Edits to a minibinder against an NADP oxidoreductase

Target, an NADP oxidoreductase from Balneolaceae (possibly one domain of it): MPITQQTIAIIGDHGKMGSAIAKGIVGGNYRLLLFGEKSEHLNSLAETLYAEHPKAEIKVIDCAYECSWEADIIILDIPKAYEKKIAEKIHDVATQKIIVRIAGQFHEDSPNADDRLQSRLPHSKNVTVFKHKTKPRVIISGDDQEALQSISELLKTADFNVSITLKPLKTGTY

Starting binder: NRRFTDPAYRAEGIEINQVASASSNPELWKLAAETADVYRQLMKLEEKGERDPELEARYDELLRRYRAAVAAQ

The predicted pose of the binder on its target:
């Protein structure tokens, strides 16, 4: 199939990682969709991005479901407490899409925590992004190699140094 | 006539995903996902004032297959 411009949805408060990603990729060949709780914040972010890149394609969408349906890649920059609610809202439109979960700092002794997103979105290609101790660096993980490559390229476009962590099979199996 | 950007047609495109996701049939939700993906490609072209008649024909064929698969449920 012919490849069209990728549409990237960023869902969340846009005060941290989501904003950095948006600013980093807005000058690239991406179309941006922004969704969050406060429209004034999103409109201000969009105005800033347009000022820097007048030809950017950006929409502020007030519905998580529609934002996610329109996107090829869905970036969740939300508190962990909201992951269940968002997963339930987008479940029907997440099929075969890349879902990016922005996690906290990478923690060597307990990296797995309560990551339930893949079980809530079983037909999506999930990628977890961890903030490394040293900025601007991220560690990414996931089970789909093409999704990992796509997200690595996206984050490199946003000027992140990207490392891919290869998880062992469950419970120490190699 | 704005086939792919008209809100009524866009709502119809979204409905395809909703109907497919209610099914336990993986072939149906994969077909629905591909149909929706082609719709979104055509929508983006139409937003730019562009057309791709071959991609439109592919969408029509996918939609026909989707409707037949739903009817066979």
């Amino acid at each position: 199939m012919p490849i069209t411009q990728q549409t990237i949805a960023i869902i969340g408060d846009h005060g941290k990682m989501g904003s950095a990603i948006a600013k980093g990729i807005v000058g690239g060949n991406y179309r941006l969709l922004l969704f969050g709780e406060k429209s004034e914040h999103l409109n201000s972010l969009a105005e800033t991005l347009y000022a820097e890149h007048p030809k950017a394609e950006i929409k502020v969408i007030d519905c998580a479901y529609e934002c996610s349906w329109e996107a090829d890649i869905i970036i969740l920059d939300i508190p962990k407490a909201y992951e269940k609610k968002i997963a339930e809202k987008i479940h029907d439109v997440a099929t075969q899409k890349i879902i990016v979960r922005i996690a906290g700092q990478f923690h060597e002794d307990s990296p797995n925590a309560d990551d339930r997103l893949q079980s809530r979105l079983p037909h999506s290609k999930n990628v977890t992004v961890f903030k490394h101790k040293t900025k601007p660096r991220v560690i990414i993980s996931g089970d789909d190699q093409e999704a990992l490559q796509s997200i690595s390229e996206l984050l490199k476009t946003a000027d992140f140094n990207v490392s891919i962590t290869l998880k062992p099979l469950k419970t120490g199996t190699y | 006539n704005r086939r792919f950007t008209d809100p009524a047609y866009r709502a119809e495109g979204i409905e395809i995903n909703q109907v497919a996701s209610a099914s336990s049939n993986p072939e149906l939700w994969k077909l629905a996902a591909e149909t929706a993906d082609v719709y979104r490609q055509l929508m983006k072209l139409e937003e730019k004032g562009e057309r791709d008649p071959e991609l439109e024909a592919r969408y029509d064929e996918l939609l026909r297959r989707y409707r037949a698969a739903v009817a066979a449920q």

All structures and binding outcomes below were computed, and none was measured by experiment.

Step 1. Binder tyrosine 9 was changed to glycine, tryptophan 29 to phenylalanine and alanine 69 to valine. Only Trp29, in helix 2, had steady contacts, resting against target Thr95, Gln96 and His123. Against the baseline, here the starting binder, the variant was predicted to be worse. It could not be placed reliably on the target, leaving the cause unclear, although glycine may have loosened helix 1. The edits were dropped.

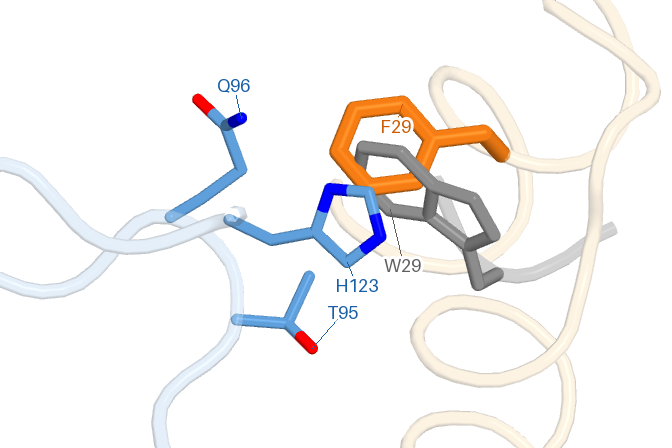
Tryptophan 29 to phenylalanine near target Thr95, Gln96 and His123, with the old side chain gray, the new one orange and target residues blue. The close-ups each come from a single predicted structure, whose polar contacts are dashed; the text counts only contacts that most of the models share.

Step 2. Glycine 13 was changed to phenylalanine, glutamine 18 to leucine and lysine 30 to serine. Gln18, in helix 1, had hydrogen-bonded to target Tyr65, while Gly13 and Lys30 grazed target Trp69 and Gln96, respectively. With these edits, predicted affinity fell, and the baseline stood. No dependable complex emerged. Phenylalanine may have crowded target Trp69, and leucine could not supply the hydrogen bond.

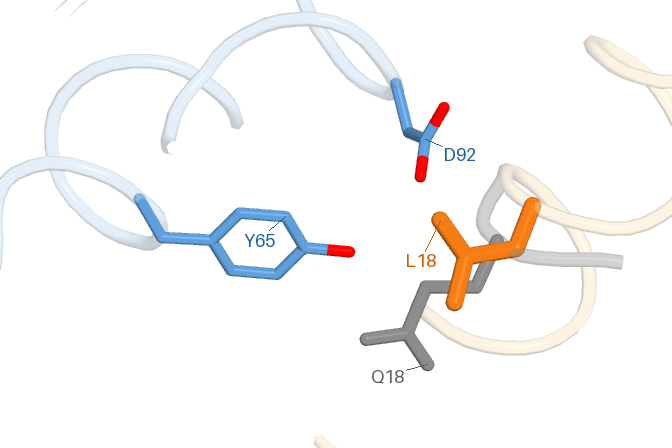
Glutamine 18 to leucine near target Tyr65 and Asp92.

Step 3. Aspartate 37, in helix 2, was changed to tyrosine. It had sat close to the like charge of target Asp72. The edited binder was expected to hold the target more tightly and became the baseline. Tyr37 lay against target Asp72, whose salt bridge passed from binder Lys44 to Arg40. Relief of charge repulsion probably outweighed the loss of the bridge between binder Arg10 and target Glu70.

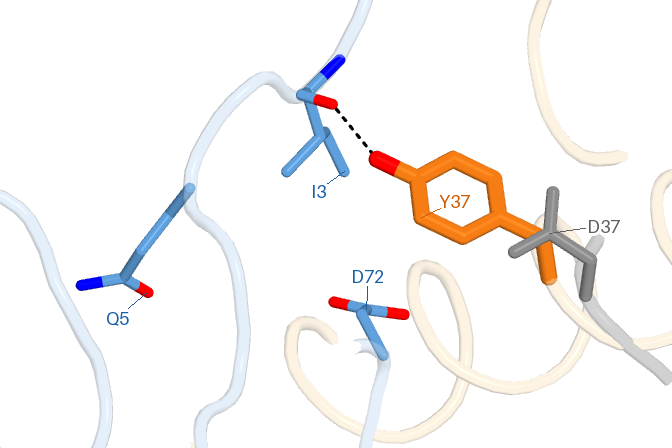
Aspartate 37 to tyrosine near target Ile3, Gln5 and Asp72.

Step 4. Arginine 10 was changed to leucine, tryptophan 29 to phenylalanine and lysine 30 to histidine. Arg10, in helix 1, had formed a salt bridge with target Glu66, Trp29 had covered target Thr95, Gln96 and His123, and Lys30 had brushed target Gln96. The variant was predicted to be far worse and was discarded. Phe29 and His30 kept the old contacts, but Leu10 traded the bridge for contact with target Trp69. That lost charge pair was a plausible cause, though binder Asn17 also lost its hydrogen bond to target Trp69.

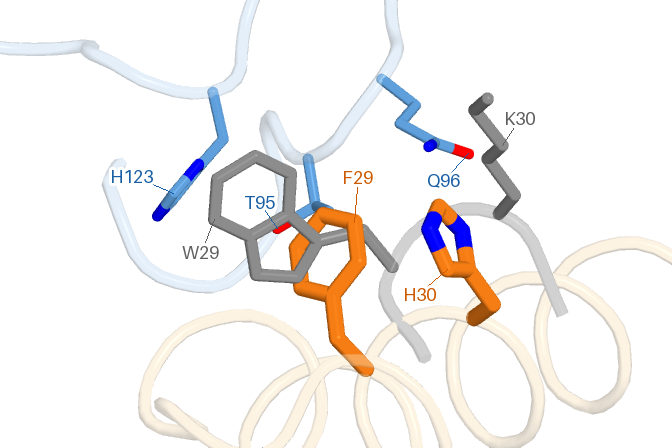
Tryptophan 29 to phenylalanine and lysine 30 to histidine near target Thr95, Gln96 and His123.

Step 5. In helix 2, glutamine 41 was changed to aspartate and lysine 48 to arginine. Gln41 had lightly touched target Gln5 and Asp72, and Lys48 had paired with target Glu57. Modelled affinity fell sharply, so the baseline was kept. The binding position became uncertain. Since arginine preserved the positive charge, the likelier problem was a new acid beside target Asp72.

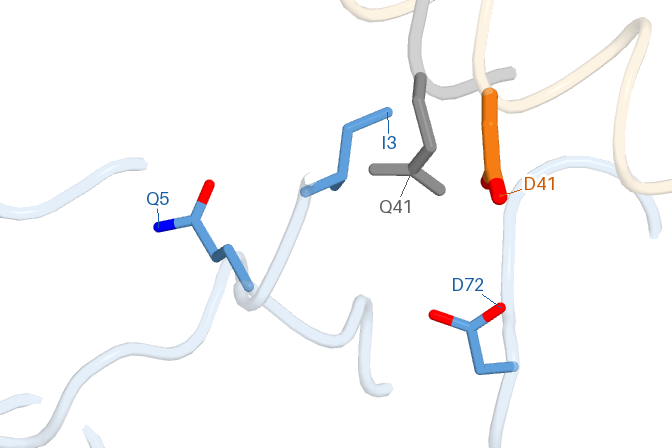
Glutamine 41 to aspartate near target Ile3, Gln5 and Asp72.

Step 6. Isoleucine 14 was changed to tryptophan, glutamine 18 to tyrosine, arginine 40 to methionine and aspartate 52 to alanine. Ile14 had lain against target Tyr65 and Trp69, and Gln18 had hydrogen-bonded to that tyrosine. Arg40 had contacted target Trp69 and Glu70 and paired with Asp72, while Asp52, in a loop, had no steady partner. The target was predicted to be held much more weakly, and the edits were dropped. No reliable complex was found. Losing the arginine's salt bridge or crowding helix 1 with rings could each have contributed.

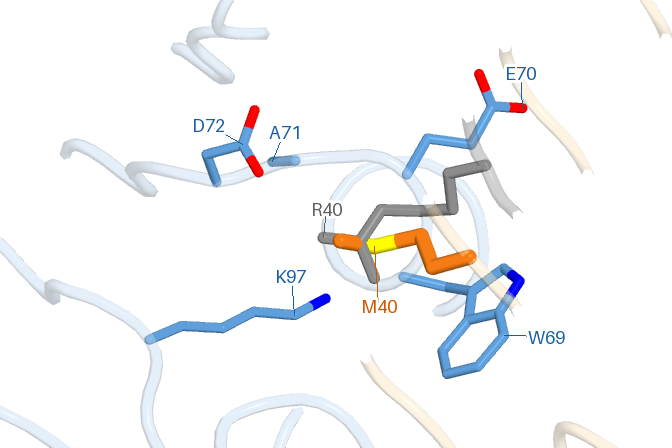
Arginine 40 to methionine near target Trp69, Glu70, Ala71, Asp72 and Lys97.

Step 7. Glycine 13 was changed to methionine, glutamine 18 to tyrosine and tryptophan 29 to leucine. The Gly13 backbone and Gln18 had hydrogen-bonded to target Trp69 and Tyr65, respectively, and Trp29 had covered target Thr95, Gln96 and His123. The prediction was worse than for the baseline, which stood. Both hydrogen bonds disappeared, and Leu29 no longer reached target Gln96. The larger side chains in helix 1 apparently offered little in return.

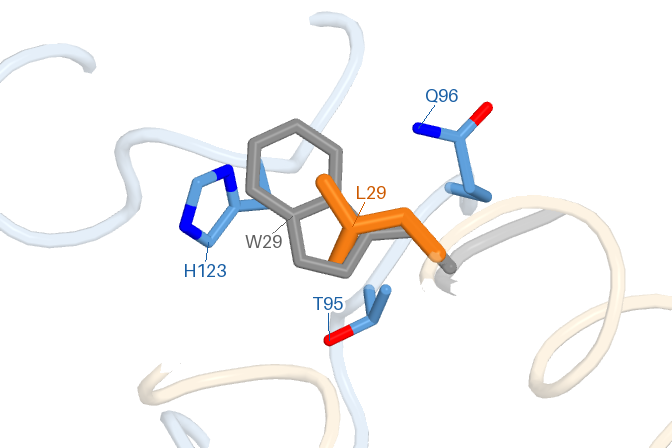
Tryptophan 29 to leucine near target Thr95, Gln96 and His123.

Step 8. Glutamine 18 and tryptophan 29 were each changed to asparagine. Gln18 had engaged target Tyr65 and Asp92, and Trp29 the target patch around Thr95. Computed affinity declined, and neither edit was kept. Asn18 retained the hydrogen bond to target Tyr65 but lost contact with Asp92, while Asn29 hydrogen-bonded to target Gln96. That bond may not have repaid the loss of nonpolar cover.

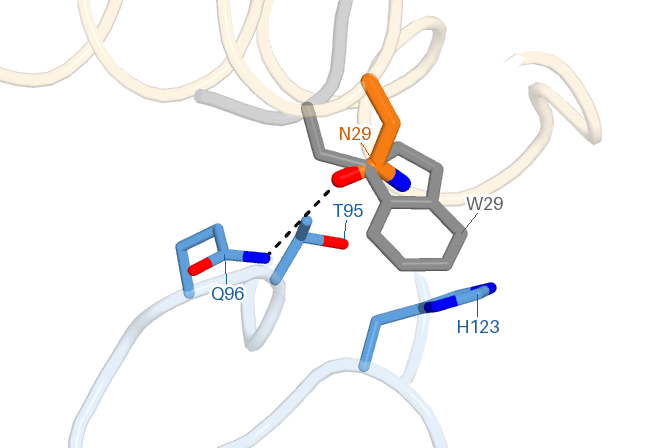
Tryptophan 29 to asparagine near target Thr95, Gln96 and His123.

Step 9. Tyrosine 39 was changed to tryptophan, lysine 44 to serine and glutamate 54 to phenylalanine. In helix 2, Tyr39 had leaned on target Trp69, and Lys44 had hydrogen-bonded to the target Gln5 backbone and lain along Arg31. Glu54, in helix 3, had no steady contact. The binder was expected to grip far more weakly, and the baseline stayed. No trustworthy placement emerged, perhaps because serine was too short to replace lysine or tryptophan too bulky.

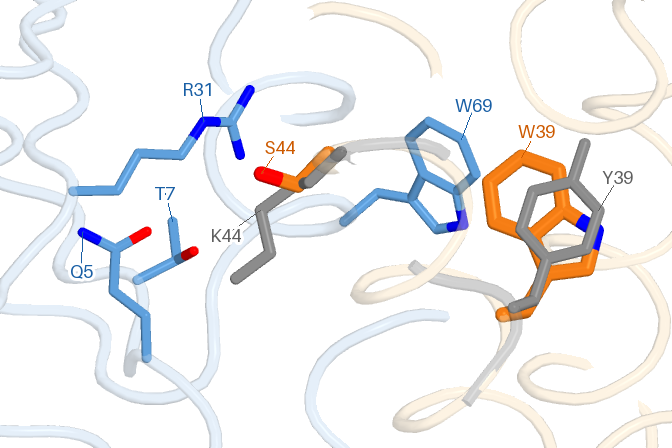
Lysine 44 to serine and tyrosine 39 to tryptophan near target Gln5, Thr7, Arg31 and Trp69.

Step 10. Arginine 10 was changed to lysine and isoleucine 14 to methionine. Arg10 had paired with target Glu66, and Ile14 had rested on target Tyr65 and Trp69. The variant was predicted to be better and became the baseline. Lys10 kept the salt bridge and also lay against target Glu66 and Trp69, while Met14 retained both aromatic partners. Binder Lys44 regained its bridge to target Asp72. The two flexible chains may have fitted this helical surface more closely.

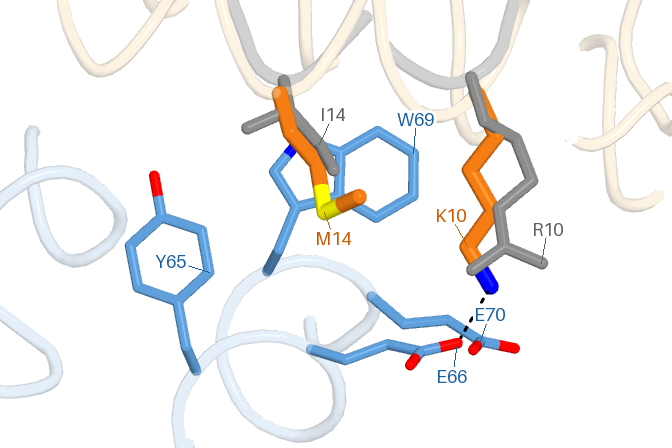
Arginine 10 to lysine and isoleucine 14 to methionine near target Tyr65, Glu66, Trp69 and Glu70.

Step 11. In helix 2, lysine 30 was changed to glutamine and alanine 36 to aspartate. Lys30 had no steady partner, and Ala36 had only skimmed target Trp69. Predicted affinity dropped steeply, and the pair was set aside. Gln30 grazed target Gln96. Asp36 hydrogen-bonded to target Trp69, while binder Asn17 lost its own bond to that residue. The two may have competed for the ring's NH group, making the added charge a poor exchange.

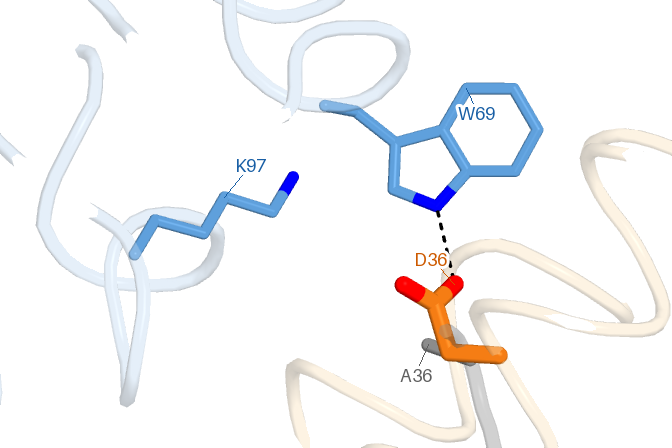
Alanine 36 to aspartate near target Trp69 and Lys97.

Step 12. Tryptophan 29 was changed to methionine, lysine 30 to glutamine and alanine 33 to valine. Trp29 had touched target Thr95 and His123, Ala33 had touched target Thr95 and Gln96, and Lys30 had no steady contact. The target was predicted to be held more tightly, and this became the baseline. Met29 rested on target Thr95, while Gln30 hydrogen-bonded to target Gln96 and Val33 lay against it. These residues may have suited the loop as a group, and a large ring at position 29 appeared dispensable.

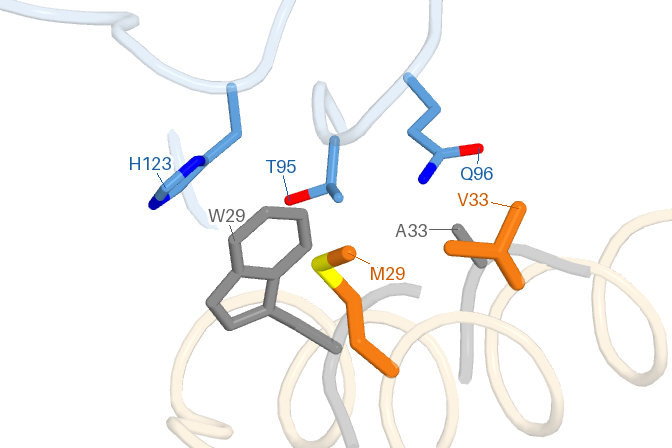
Tryptophan 29 to methionine and alanine 33 to valine near target Thr95, Gln96 and His123.

Step 13. Glutamine 18 was changed to glutamate, serine 21 to alanine and tyrosine 39 to phenylalanine. Gln18 had hydrogen-bonded to target Tyr65, Ser21 had bonded to target His91 and Asp92, and Tyr39 had leaned on target Trp69. The prediction improved on the baseline, and all three edits were carried forward. Glu18 both bonded to and lay against target Tyr65, Ala21 touched target Asp92, and Phe39 kept the ring contact. Alanine's helix preference or a stronger bond from glutamate may have offset the lost serine bonds.

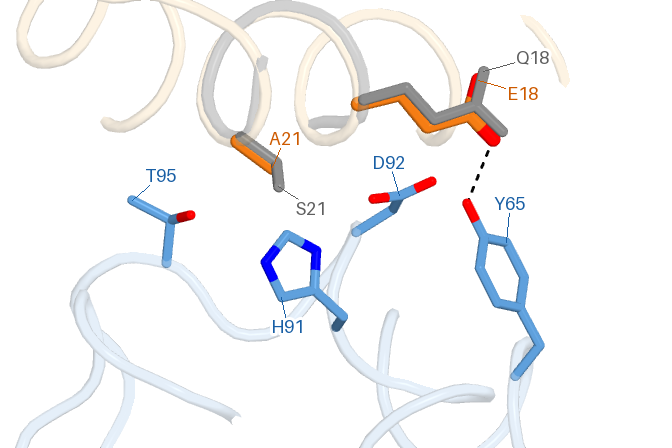
Serine 21 to alanine and glutamine 18 to glutamate near target Tyr65, His91, Asp92 and Thr95.

Step 14. Asparagine 17, in helix 1, was changed to methionine. It had hydrogen-bonded to target Trp69 and touched Val93. Predicted affinity held about steady, and the baseline was retained. Met17 lay against target Trp69, Val93 and Thr95, so broader nonpolar contact probably balanced the missing hydrogen bond.

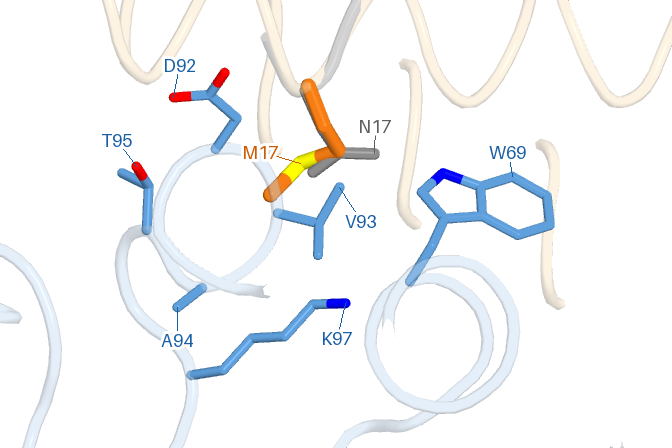
Asparagine 17 to methionine near target Trp69, Asp92, Val93, Ala94, Thr95 and Lys97.

Step 15. Methionine 14 was changed to phenylalanine, arginine 40 to alanine and lysine 44 to tyrosine. Met14 had spanned target Tyr65, Glu66 and Trp69. Arg40 had bonded to the target Trp69 backbone and Asp72, and Lys44 to the target Gln5 backbone. A much weaker hold was predicted, and the edits were discarded. The binder could not be positioned with any certainty. Removing both positive side chains probably cost polar anchoring, though the ring at position 14 may also have fitted poorly.

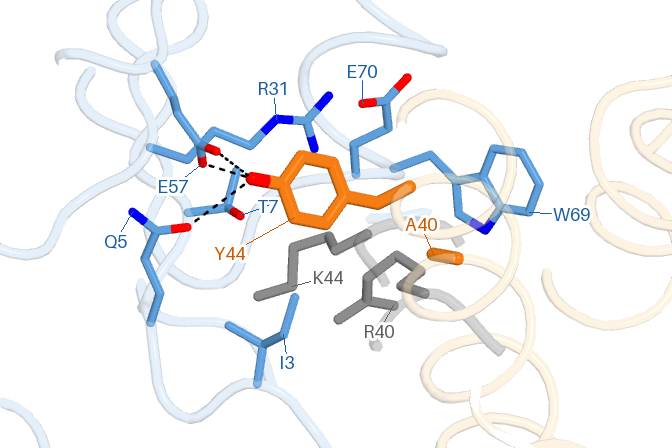
Arginine 40 to alanine and lysine 44 to tyrosine near target Ile3, Gln5, Thr7, Arg31, Glu57, Trp69 and Glu70.

Step 16. Glutamate 18 was changed to alanine. It had lain against target Tyr65 and hydrogen-bonded to it. The variant was predicted to be worse, and the baseline stood. Ala18 touched only target Asp92, suggesting that the tyrosine contact had been useful in this setting.

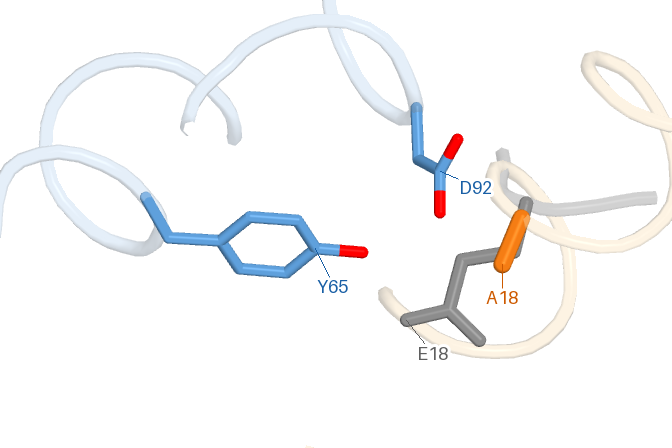
Glutamate 18 to alanine near target Tyr65 and Asp92.

Step 17. Glycine 13 was changed to alanine, asparagine 17 to methionine, glutamate 18 to alanine and alanine 36 to aspartate. The Gly13 backbone and Asn17 had hydrogen-bonded to target Trp69, Glu18 had bonded to target Tyr65, and Ala36 had no steady contact. Predicted affinity rose, and the variant became the baseline. Ala13 lay against target Trp69, Met17 against target Val93 and Ala18 against target Asp92, while Asp36 took over the bond to target Trp69. Unlike in step 11, the aspartate had no competing Asn17, and Ala13 may have steadied helix 1. Such cooperation could explain a gain from edits that had mostly not helped before.

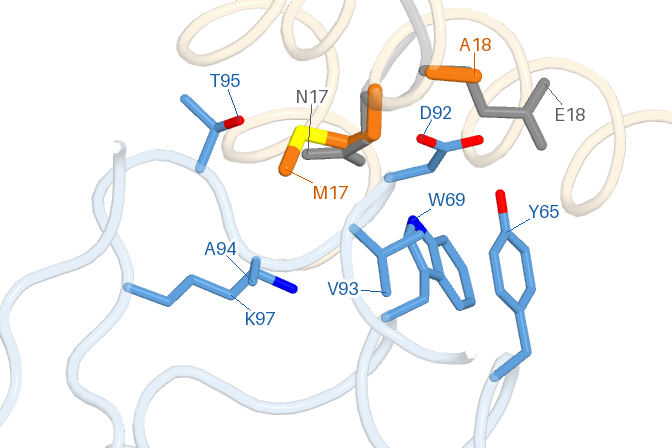
Asparagine 17 to methionine and glutamate 18 to alanine near target Tyr65, Trp69, Asp92, Val93, Ala94, Thr95 and Lys97.

Step 18. Lysine 10 was changed to glutamate, tyrosine 37 to leucine and phenylalanine 39 to tyrosine. Lys10 had paired with target Glu66 and, like Phe39, touched target Trp69. Tyr37 had grazed target Met1, Thr4 and Asp72. The target was expected to be held far more weakly, and the baseline was kept. No dependable complex was obtained. Earlier baselines had tolerated Tyr39, so the charge reversal facing target Glu66 was a likelier cause, although it was not tested alone.

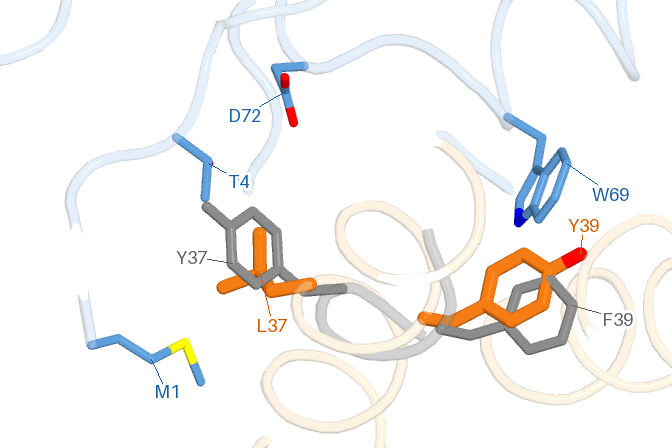
Tyrosine 37 to leucine and phenylalanine 39 to tyrosine, overlaid on the baseline's pose near target Met1, Thr4, Trp69 and Asp72.

The best design came from step 17. It was predicted to bind far better than the starting binder, and its interface was modelled with confidence.

Final binder: NRRFTDPAYKAEAMEIMAVAAASSNPELMQLAVETDYVFRQLMKLEEKGERDPELEARYDELLRRYRAAVAAQ

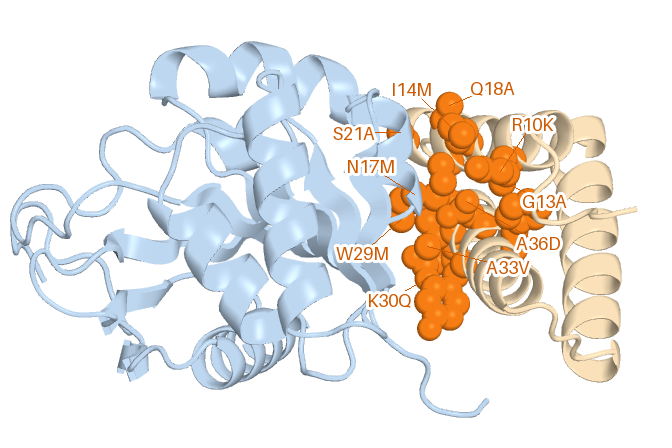
The final complex, with the target pale blue, the binder pale orange and side chains that differ from the start as orange spheres.

The predictions favored a binder that enclosed target Trp69 with a small residue at position 13, flexible methionine at 14 and 43, phenylalanine at 39 and a hydrogen-bond acceptor. Asp36 served as that acceptor in a design with Met17, but fared badly in one with Asn17. Along the target loop from Asp92 to Gln96, the favored binder residues were the nonpolar Met17, Ala21, Met29 and Val33, with Gln30 supplying a hydrogen bond. Alanine at position 18 was accepted only alongside other edits.

The predictions also favored positive side chains at binder positions 10 and 40, facing target Glu66 and Asp72, and lysine at 44, reaching the target Gln5 backbone. Binder Glu47 paired with target Arg31 and Lys59, and binder Lys48 with target Glu57, though neither was tested alone. They disfavored acids at binder positions 10, 37 and 41, bulky residues at 13, aromatic rings at 14, and removal of the charges at 40 and 44. Among these cautions, only the one at position 37 rested on an isolated edit.